Researcher: The target is a Fic family protein from Cryobacterium, possibly one domain of it, and the binder is a nanobody. Both are numbered straight along the chain shown, so the binder's numbers are not a standard antibody scheme.
Target sequence: MADGLNLDAVLTMHRALLEKSNPLIVGRWRNEQVWIGGDSISPHNASFIPPHQDRVPEFMDDVMKFVRRSDLPVIAQVAIAHAQFETIHPFPDGNGRTGRALVQGMLRAGGVTKNVTVPVSAGLLGDTKGYFNALNAYRNGDVRPIIETMAEAAFAAVTNGRRLEKEITSITAGWDATVQARSSMPASCLSRQQADAIATGRRQNY
Starting nanobody: QVQLVETGGGLVQPGGSLRLSCTASGFTVRSYLMTWYRQAPGKQRELVAVIWSGTDDTNYTDSVRGRFTISRDNTKNMVYLQMNSLKPEDTAVYYCNVIKSNSWGQGTQVTVSS

The two are predicted to dock like this:
């Protein structure tokens, strides 16, 4: 299933989610600038301006390479990939729904959701303010809040949560020692360093 | 202030043609994915045509493909919908917008009736 998570799968998810409401924009990357927050028609007062549309294909390729790694704790990998997807904002509309569908695909491929009673993506929306604050923190260089948010959503969805809770607690404790305040969108290299620190359970030495 | 004003609607016989215009102010249509929607009485508003920024690629619903043409004039900051071979089923209020906007103008009424 991880081999089936590629750029075409993301485009197919987008089409499936928006086919009824916005059928004319489905299944292709945006070719215009977009923004997050502020006025829906104007970038004035936007809280974040995603990358220029010409960068979307290369950034999405990087996300999908990251998604196919097999050396990371699944929850941390899913959280970072989701936050990077939402930061890139690759579609004119439907980024939230598509990004949450990607979460479900990655968790299923990682074996986390075989006995799920509630979709993990629904848990992300249970505290909308906390979820958006976690995405903002990611864009400022702090991956911890989105990992914690994803872990909490996954815990709520999984019937055998005691084992998963122990794994999540260990990941978040290890990351606390390496968290830094940043004002820029994390590059793939930064995300790799942070993911590697979580996977090994050690602090980054600076 | 952002505004979108639709004009060019009217009463036309089946098989006739109309050209709708959308005048934008407060933003540049060149930079955005521009759309036409329509809403028939008692129905939900539906997306009819789009024109993508940069490339001016277009797409249409199947019910209007081959009959309707969306275009834009970046120097006048306007978007058009040329409607040919009109059918009674095309009767609706037509709106232009940017994708994702929840701010709508008054629209322009198109009535196709014999």
């Amino acid at each position: 299933m991880a081999d089936g998570l590629n750029l075409d799968a993301v485009l197919t998810m987008h089409r499936a989610l928006l086919e009824k409401s916005n059928p004319l924009i489905v299944g292709r990357w945006r070719n215009e600038q977009v923004w997050i927050g502020g006025d829906s028609i104007s970038p004035h007062n936007a809280s974040f301006i995603p990358p220029h549309q010409d960068r979307v294909p290369e950034f999405m390729d990087d996300v999908m390479k990251f998604v196919r790694r097999s050396d990371l704790p699944v929850i941390a990998q899913v959280a970072i990939a989701h936050a990077q997807f939402e930061t890139i904002h690759p579609f004119p509309d439907g980024n939230g729904r598509t990004g949450r569908a990607l979460v479900q695909g990655m968790l299923r491929a990682g074996g986390v959701t075989k006995n799920v009673t509630v979709p993990v993506s629904a848990g992300l929306l249970g505290d909308t303010k906390g979820y958006f604050n976690a995405l903002n923190a990611y864009r400022n260089g702090d991956v911890r809040p989105i990992i914690e948010t994803m872990a909490e959503a996954a815990f709520a969805a999984v019937t055998n949560g005691r084992r998963l809770e122990k794994e999540i607690t260990s990941i978040t404790a290890g990351w606390d020692a390496t968290v830094q305040a940043r004002s820029s969108m994390p590059a793939s290299c930064l995300s790799r360093q942070q993911a590697d620190a979580i996977a090994t359970g050690r602090r980054q030495n600076y | 202030q952002v505004q979108l004003v639709e004009t060019g609607g009217g009463l036309v016989q089946p098989g006739g043609s109309l050209r709708l215009s959308c005048t934008a102010s407060g933003f540049t249509v060149r930079s955005y994915l521009m759309t036409w929607y329509r809403q028939a009485p008692g129905k939900q508003r539906e997306l009819v045509a789009v024109i993508w920024s940069g490339t001016d690629d277009t797409n249409y619903t199947d019910s209007v493909r081959g009959r309707f043409t969306i275009s834009r004039d970046n120097t006048k900051n306007m978007v058009y919908l040329q409607m040919n071979s009109l059918k009674p089923e095309d009767t609706a209020v037509y709106y232009c917008n940017v994708i994702k906007s929840n701010s709508w103008g008054q629209g322009t009424q198109v009535t196709v009736s014999s």
How does the starting design sit?

Modeller: It covers a mostly loop-built surface: target residues 21 to 35, plus Ser40, Ile41, Pro92 and Asp93. This patch mixes greasy residues (Leu24, Ile25, Trp35, Ile41, Pro92) with charged ones (Arg28, Glu32, Asp93).

All three binder loops take part. In the first, Leu33 rests on target Ile25 and Pro92, while Tyr32 reaches Trp35 and Ile41. In the second, Trp52 spans Ile25, Arg28, Asn31 and Pro92, Asp57 forms a salt bridge with Arg28, and Val50 and Asn59 meet Leu24. In the third, Ile99 touches Ile25 and Lys100 lies against Pro92 and Asp93. Poses and binding outcomes alike are computed from models of the complex; nothing here is measured.

Researcher: Take Tyr32→Ser + Ser53→Ala first. What do the old residues do?

Modeller: Binder Tyr32 lies against target Trp35, and its side chain hydrogen-bonds to the backbone of Ile41. Ser53 bonds with target Asn31 twice, once through its own backbone and once through its side chain.

The double mutant is predicted to bind better, and becomes the working design. Ser32 makes no steady contact. Ala53 keeps the backbone hydrogen bond and also touches target Glu32. The contacts lost outnumber those gained, so they don't explain the result, and the two swaps can't be credited separately.

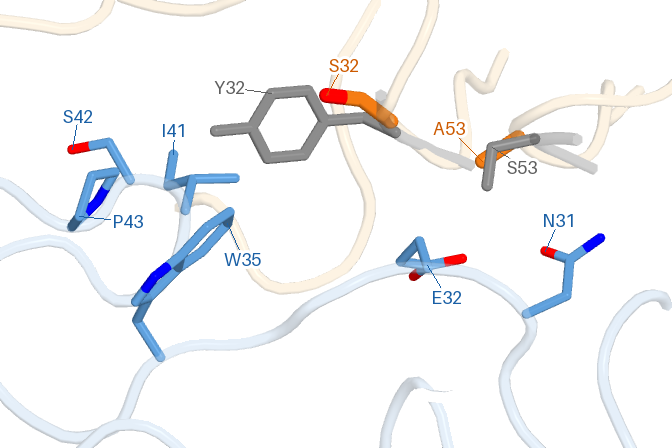
Tyr32→Ser and Ser53→Ala near target Asn31, Glu32, Trp35 and Ile41, with old side chains gray, new ones orange and target residues blue. These views use one predicted model apiece and draw its polar contacts as dashes; the text counts only contacts that most of the models share.

Researcher: Next, Leu33→Lys + Asn59→Val. What is at stake?

Modeller: Leu33 now touches target Ile25, Glu32 and Pro92. Asn59, at the far end of the second loop, lies on Leu24 and hydrogen-bonds to its backbone.

The calculation strongly disfavors this pair, so the working design stands. The model gives no trustworthy placement, so new contacts can't be read. One plausible problem is lysine's charge beside greasy Ile25 and Pro92.

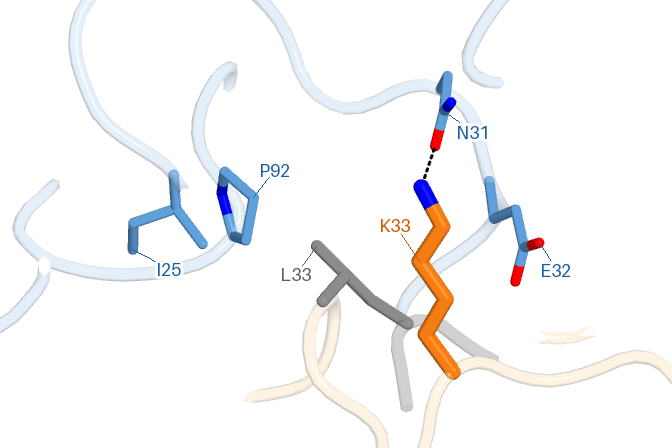
Leu33→Lys beside target Ile25, Asn31, Glu32 and Pro92.

Researcher: And Leu33→Pro + Ile99→Gly?

Modeller: Both old residues touch target Ile25, one from the first loop and one from the third; Leu33 also reaches Glu32 and Pro92.

This mutant is predicted to be very harmful and is set aside. Its pose is too uncertain to interpret. Glycine has no side chain to cover Ile25, which probably contributes, but the share of each swap is unknown.

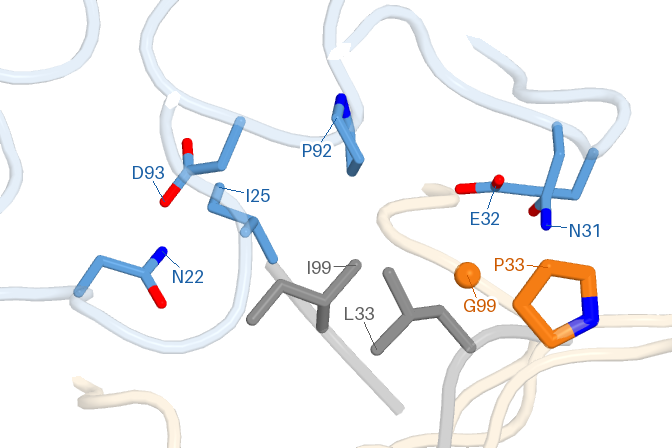
Leu33→Pro and Ile99→Gly around target Ile25, Glu32, Pro92 and Asp93.

Researcher: Trp52→Tyr + Ala53→Ser puts the original serine back at 53. What does Trp52 hold?

Modeller: It has the broadest reach in the second loop, across target Ile25, Arg28, Asn31 and Pro92. Ala53 next door bonds with Asn31 and touches Glu32.

The pair is predicted to bind worse, and the working design is unchanged. Again the modelled placement is unreliable. Tyrosine is smaller than tryptophan and may cover less of the patch, but serine at 53 could also matter.

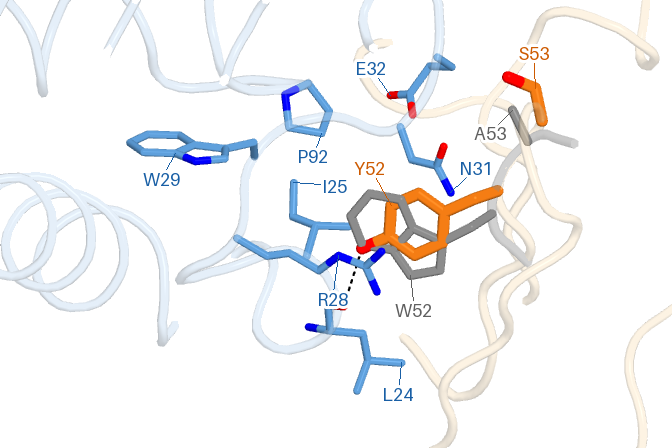
Trp52→Tyr and Ala53→Ser near target Ile25, Arg28, Asn31, Glu32 and Pro92.

Researcher: What about Ser31→Asp + Leu33→Pro?

Modeller: Ser31 only grazes target Glu32. Leu33 has its contacts with Ile25, Glu32 and Pro92.

Predicted binding drops sharply, and the mutant is not kept. No dependable pose emerges. Aspartate would bring a negative charge towards negatively charged Glu32, a likely cost, though proline at 33 is also present here, as it was in an earlier failure.

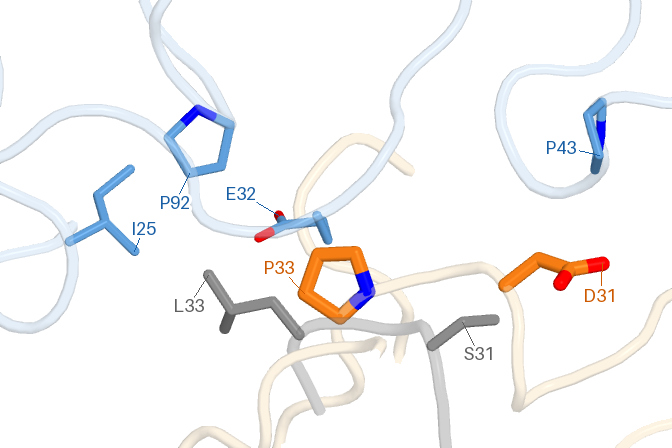
Ser31→Asp and Leu33→Pro near target Ile25, Glu32 and Pro92.

Researcher: Now a single swap in the third loop, Ser101→Phe. Does the serine do much?

Modeller: Very little; it just brushes target Ile41.

Phenylalanine is favored by the calculation, and this mutant is the new working design. Phe101 lies against both Trp35 and Ile41 of the target, and Lys100 now touches Glu32. Leu33 trades its side-chain contacts with Ile25 and Glu32 for a backbone hydrogen bond to Glu32, and Asn59 loses its bond to Leu24. The likely gain is a large aromatic side chain meeting a greasy, aromatic patch that serine left mostly uncovered.

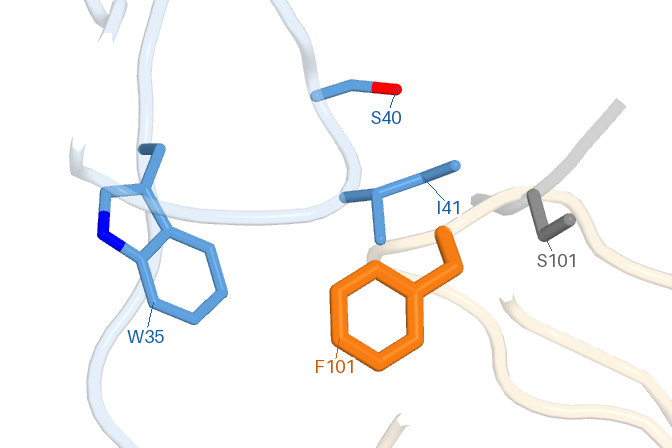
Ser101→Phe beside target Trp35, Ser40 and Ile41.

Researcher: Trp52→Phe, on its own, keeps an aromatic ring. Is that enough?

Modeller: The tryptophan still spans target Ile25, Arg28, Asn31 and Pro92.

With phenylalanine there, the mutant is predicted to bind worse, so tryptophan stays. Phe52 holds on to Ile25 and Arg28 but loses Asn31 and Pro92. Leu33 regains Ile25, which evidently doesn't compensate. The smaller side chain probably can't cover the same ground.

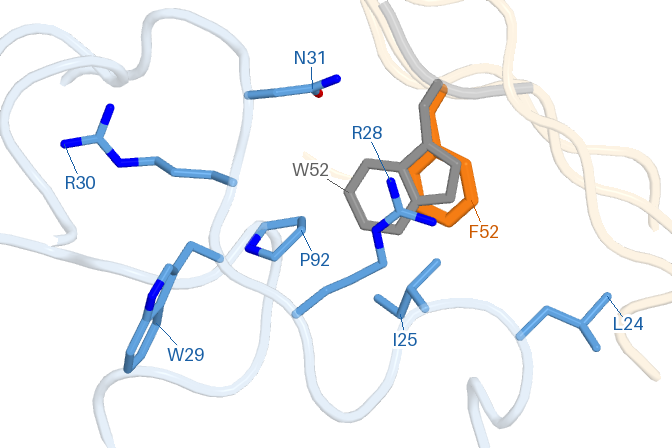
Trp52→Phe near target Ile25, Arg28, Asn31 and Pro92.

Researcher: Try Ser32→Ile + Phe101→Met, two greasy replacements.

Modeller: Ser32 sits lightly near target Glu32, while Phe101 covers Trp35 and Ile41.

The calculation puts this mutant far behind, and the working design holds. Ile32 and Met101 both touch Ile41, but the contact with Trp35 is gone. Lys100 also leaves Glu32 for Asp93, losing a salt bridge. Methionine isn't aromatic, which may explain the lost hold on Trp35; how much Ile32 matters can't be told.

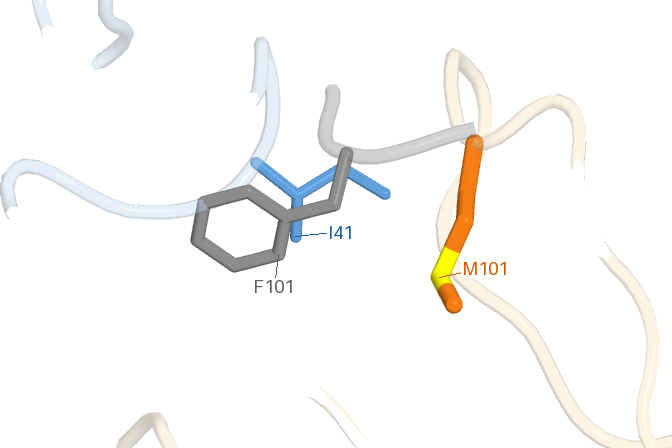
Phe101→Met by target Ile41, with the old binder laid onto the new pose.

Researcher: Ser31→Ala + Ser32→Asp changes two neighbors in the first loop. What do they touch?

Modeller: Both serines only skim target Glu32.

The pair is predicted to be harmful, and isn't carried forward. Ala31 stays about where Ser31 was, but Asp32 places a negative charge close to Glu32's. Lys100 loses its salt bridge with Glu32 and its contacts there and at Val34. Repulsion between like charges is a reasonable suspect, though alanine's effect isn't separated.

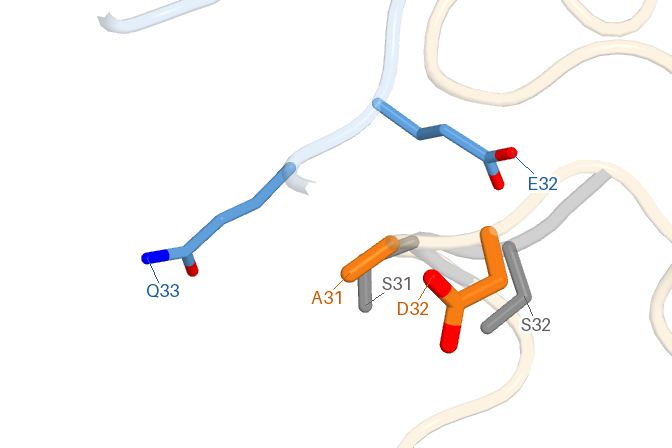
Ser31→Ala and Ser32→Asp near target Glu32 and Gln33.

Researcher: Then Ser32→Thr + Asn59→Tyr?

Modeller: Ser32 has only that faint contact with target Glu32. Asn59 lies against Leu24.

This one is predicted to bind much worse, leaving the working design as it was. The pose can't be trusted, so the contacts offer no explanation. Tyrosine's bulk near Leu24 is one possible cause; threonine is a smaller change, but it isn't cleared.

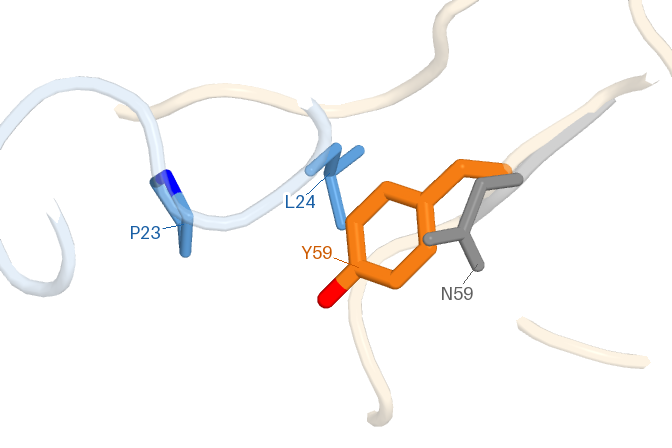
Asn59→Tyr near target Pro23 and Leu24, laid onto the earlier design's pose.

Researcher: Leu33→Phe + Asn59→His revisits two positions. What do they hold now?

Modeller: Leu33 touches target Pro92 and bonds to Glu32 through its own backbone. Asn59 still rests on Leu24.

The mutant is heavily disfavored by the calculation and dropped. No clear placement comes out. Phenylalanine is greasy like leucine but larger, so size may be the trouble at 33, if that swap is to blame.

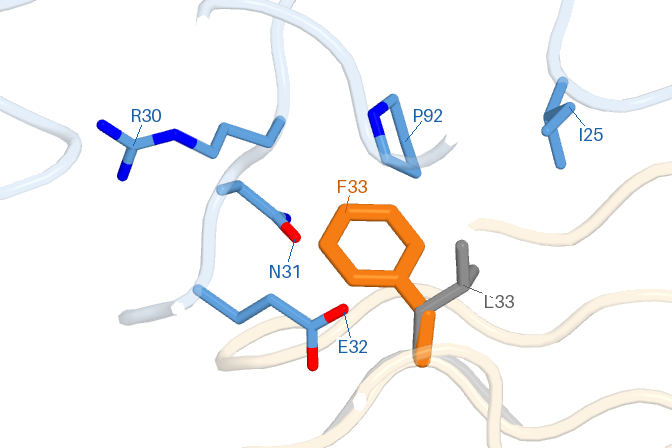
Leu33→Phe near target Ile25, Asn31, Glu32 and Pro92, laid onto the earlier design's pose.

Researcher: How about larger rings in the second loop, Val50→Phe + Ala53→Tyr?

Modeller: Val50 touches target Leu24. Ala53 lies against Asn31 and keeps its backbone hydrogen bond there.

Together the swaps are predicted to be severely harmful, and the smaller pair remains. The model can't settle on a pose. Both replacements add a lot of bulk where small side chains sit close to the target, so crowding is a fair guess.

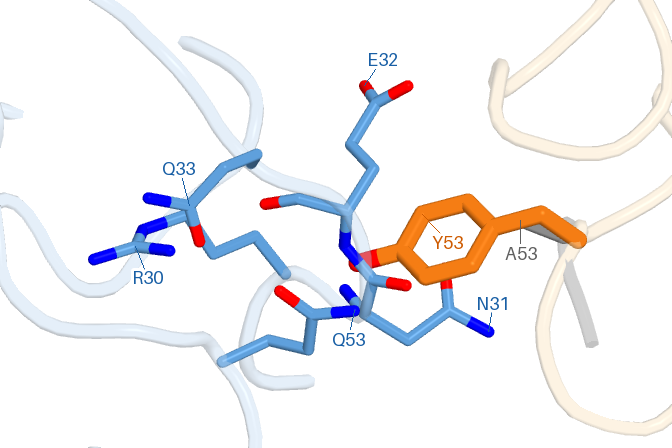
Ala53→Tyr near target Asn31, Glu32 and Gln33, laid onto the earlier design's pose.

Researcher: And Ala53→His + Asp57→Trp?

Modeller: Ala53 has its Asn31 contacts, and Asp57 forms the salt bridge with target Arg28.

Predicted binding falls a long way; the working design keeps its place. The new contacts are unreadable. Tryptophan carries no charge, so it can't replace the salt bridge, a probable loss, with histidine's part unresolved.

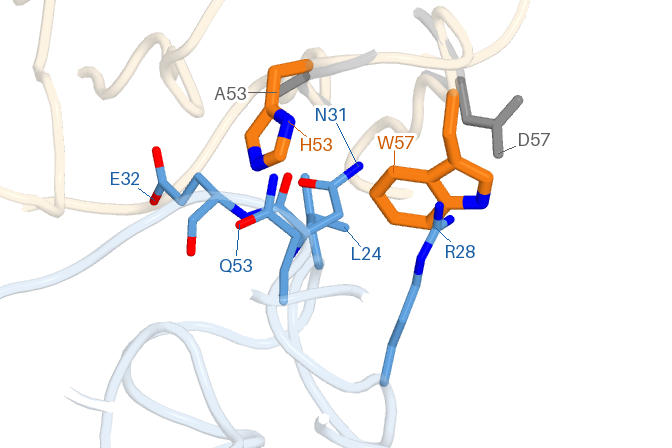
Ala53→His and Asp57→Trp near target Arg28, Asn31 and Glu32, laid onto the earlier design's pose.

Researcher: Ala53→Pro + Ile99→His is next. What does Ile99 touch at this stage?

Modeller: Target Ile25 and Asp93, while Ala53 keeps to Asn31.

The mutant is predicted to be much worse and is rejected. Pro53 retains the Asn31 contacts, but His99 has only loose ones with Asn22, Ile25, Pro92 and Asp93, and Lys100 loses its salt bridge with Glu32. Histidine is more polar than isoleucine, which may suit Ile25 poorly.

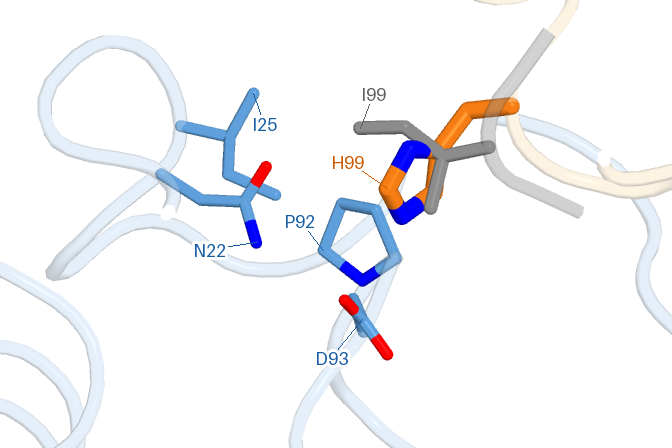
Ile99→His around target Asn22, Ile25, Pro92 and Asp93.

Researcher: Leu33→Met + Val50→Ile looks conservative. Does it behave that way?

Modeller: Leu33 touches Pro92 and bonds to Glu32 on the target; Val50 touches Leu24.

Even so, the calculation disfavors the pair by a wide margin, and neither swap is retained. Met33 keeps both contacts and adds Ile25, and Ile50 still meets Leu24. The contacts don't explain the drop.

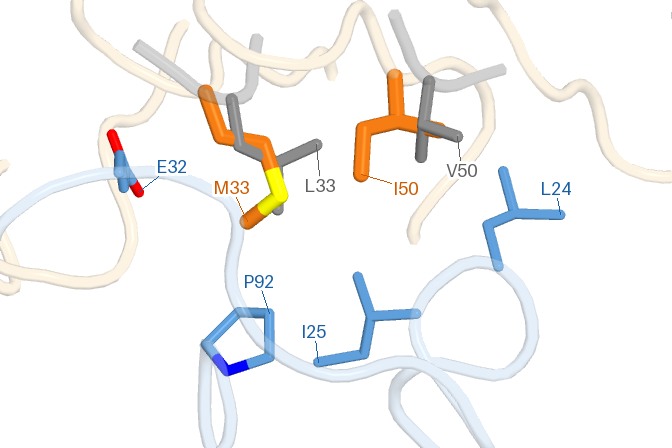
Leu33→Met and Val50→Ile near target Leu24, Ile25, Glu32 and Pro92.

Researcher: Lys100→Arg alone preserves the positive charge. What does the lysine do?

Modeller: It forms a salt bridge with target Glu32, touches Val34, and its side chain hydrogen-bonds to the backbone of Gln33.

Arginine is predicted to bind worse, so lysine stays. Arg100 finds no steady contact, and Ile99 loses Asp93. Charge alone is evidently not enough; arginine's larger head group may not fit the same spot.

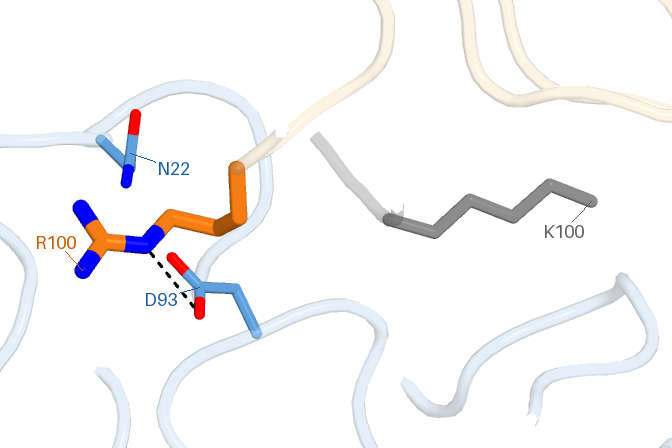
Lys100→Arg near target Asn22 and Asp93, with the old binder laid onto the new pose.

Researcher: Thr55→Ile + Asn59→Pro, back in the second loop?

Modeller: Thr55 has no steady contact, and Asn59 lies on target Leu24.

The pair is predicted to be helpful and is adopted. Pro59 stays on Leu24, and Ile55 lightly meets Arg28 and Asn31. Leu33 and Val50 both gain Ile25, though Thr61 lets go of Leu24. Extra greasy contact with Ile25 may help, but the swaps aren't separated.

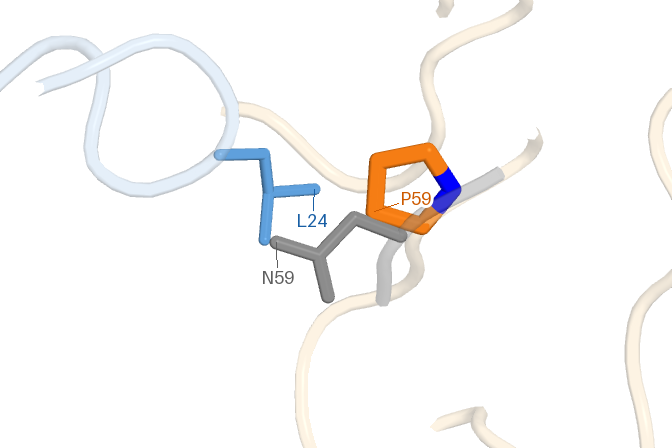
Asn59→Pro beside target Leu24.

Researcher: Which design is the overall best?

Modeller: This latest one, with Tyr32→Ser, Ser53→Ala, Thr55→Ile, Asn59→Pro and Ser101→Phe. It is predicted to bind far better than the start, with moderate confidence in its interface. Whether it really binds is unknown.
Final nanobody: QVQLVETGGGLVQPGGSLRLSCTASGFTVRSSLMTWYRQAPGKQRELVAVIWAGIDDTPYTDSVRGRFTISRDNTKNMVYLQMNSLKPEDTAVYYCNVIKFNSWGQGTQVTVSS

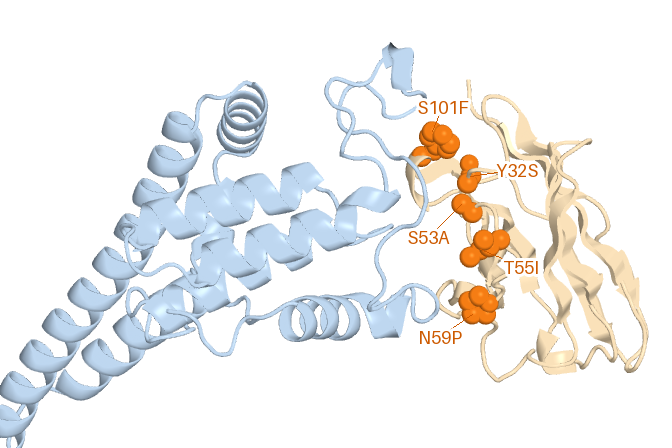
The whole final complex, target pale blue and binder pale orange, with the side chains that differ from the start as orange spheres.

Researcher: So what does this target want from a binder?

Modeller: The predictions favor broad, greasy cover with a few well-placed charges. The clearest lessons come from single swaps. Position 52 wants tryptophan, since phenylalanine loses ground. Position 101 wants a large aromatic against target Trp35 and Ile41, and phenylalanine beats serine. Position 100 wants lysine for Glu32, and arginine is no substitute.

Other lessons are less certain, because the swaps came in pairs. Leucine at 33 is the safest choice: lysine, proline, phenylalanine and methionine all appear only in losing mutants. Keeping Val50, Ile99 and Asp57 is also favored, the last for its salt bridge with Arg28. At 53, alanine sits in the winning line, while tyrosine, histidine, proline and a return to serine appear in losing pairs. At 59, proline is in a winning pair; valine, tyrosine and histidine are not.

What to avoid, then, is negative charge at 31 or 32 near target Glu32, bulk at 50 or 53, and the assumption that a similar residue is a safe one.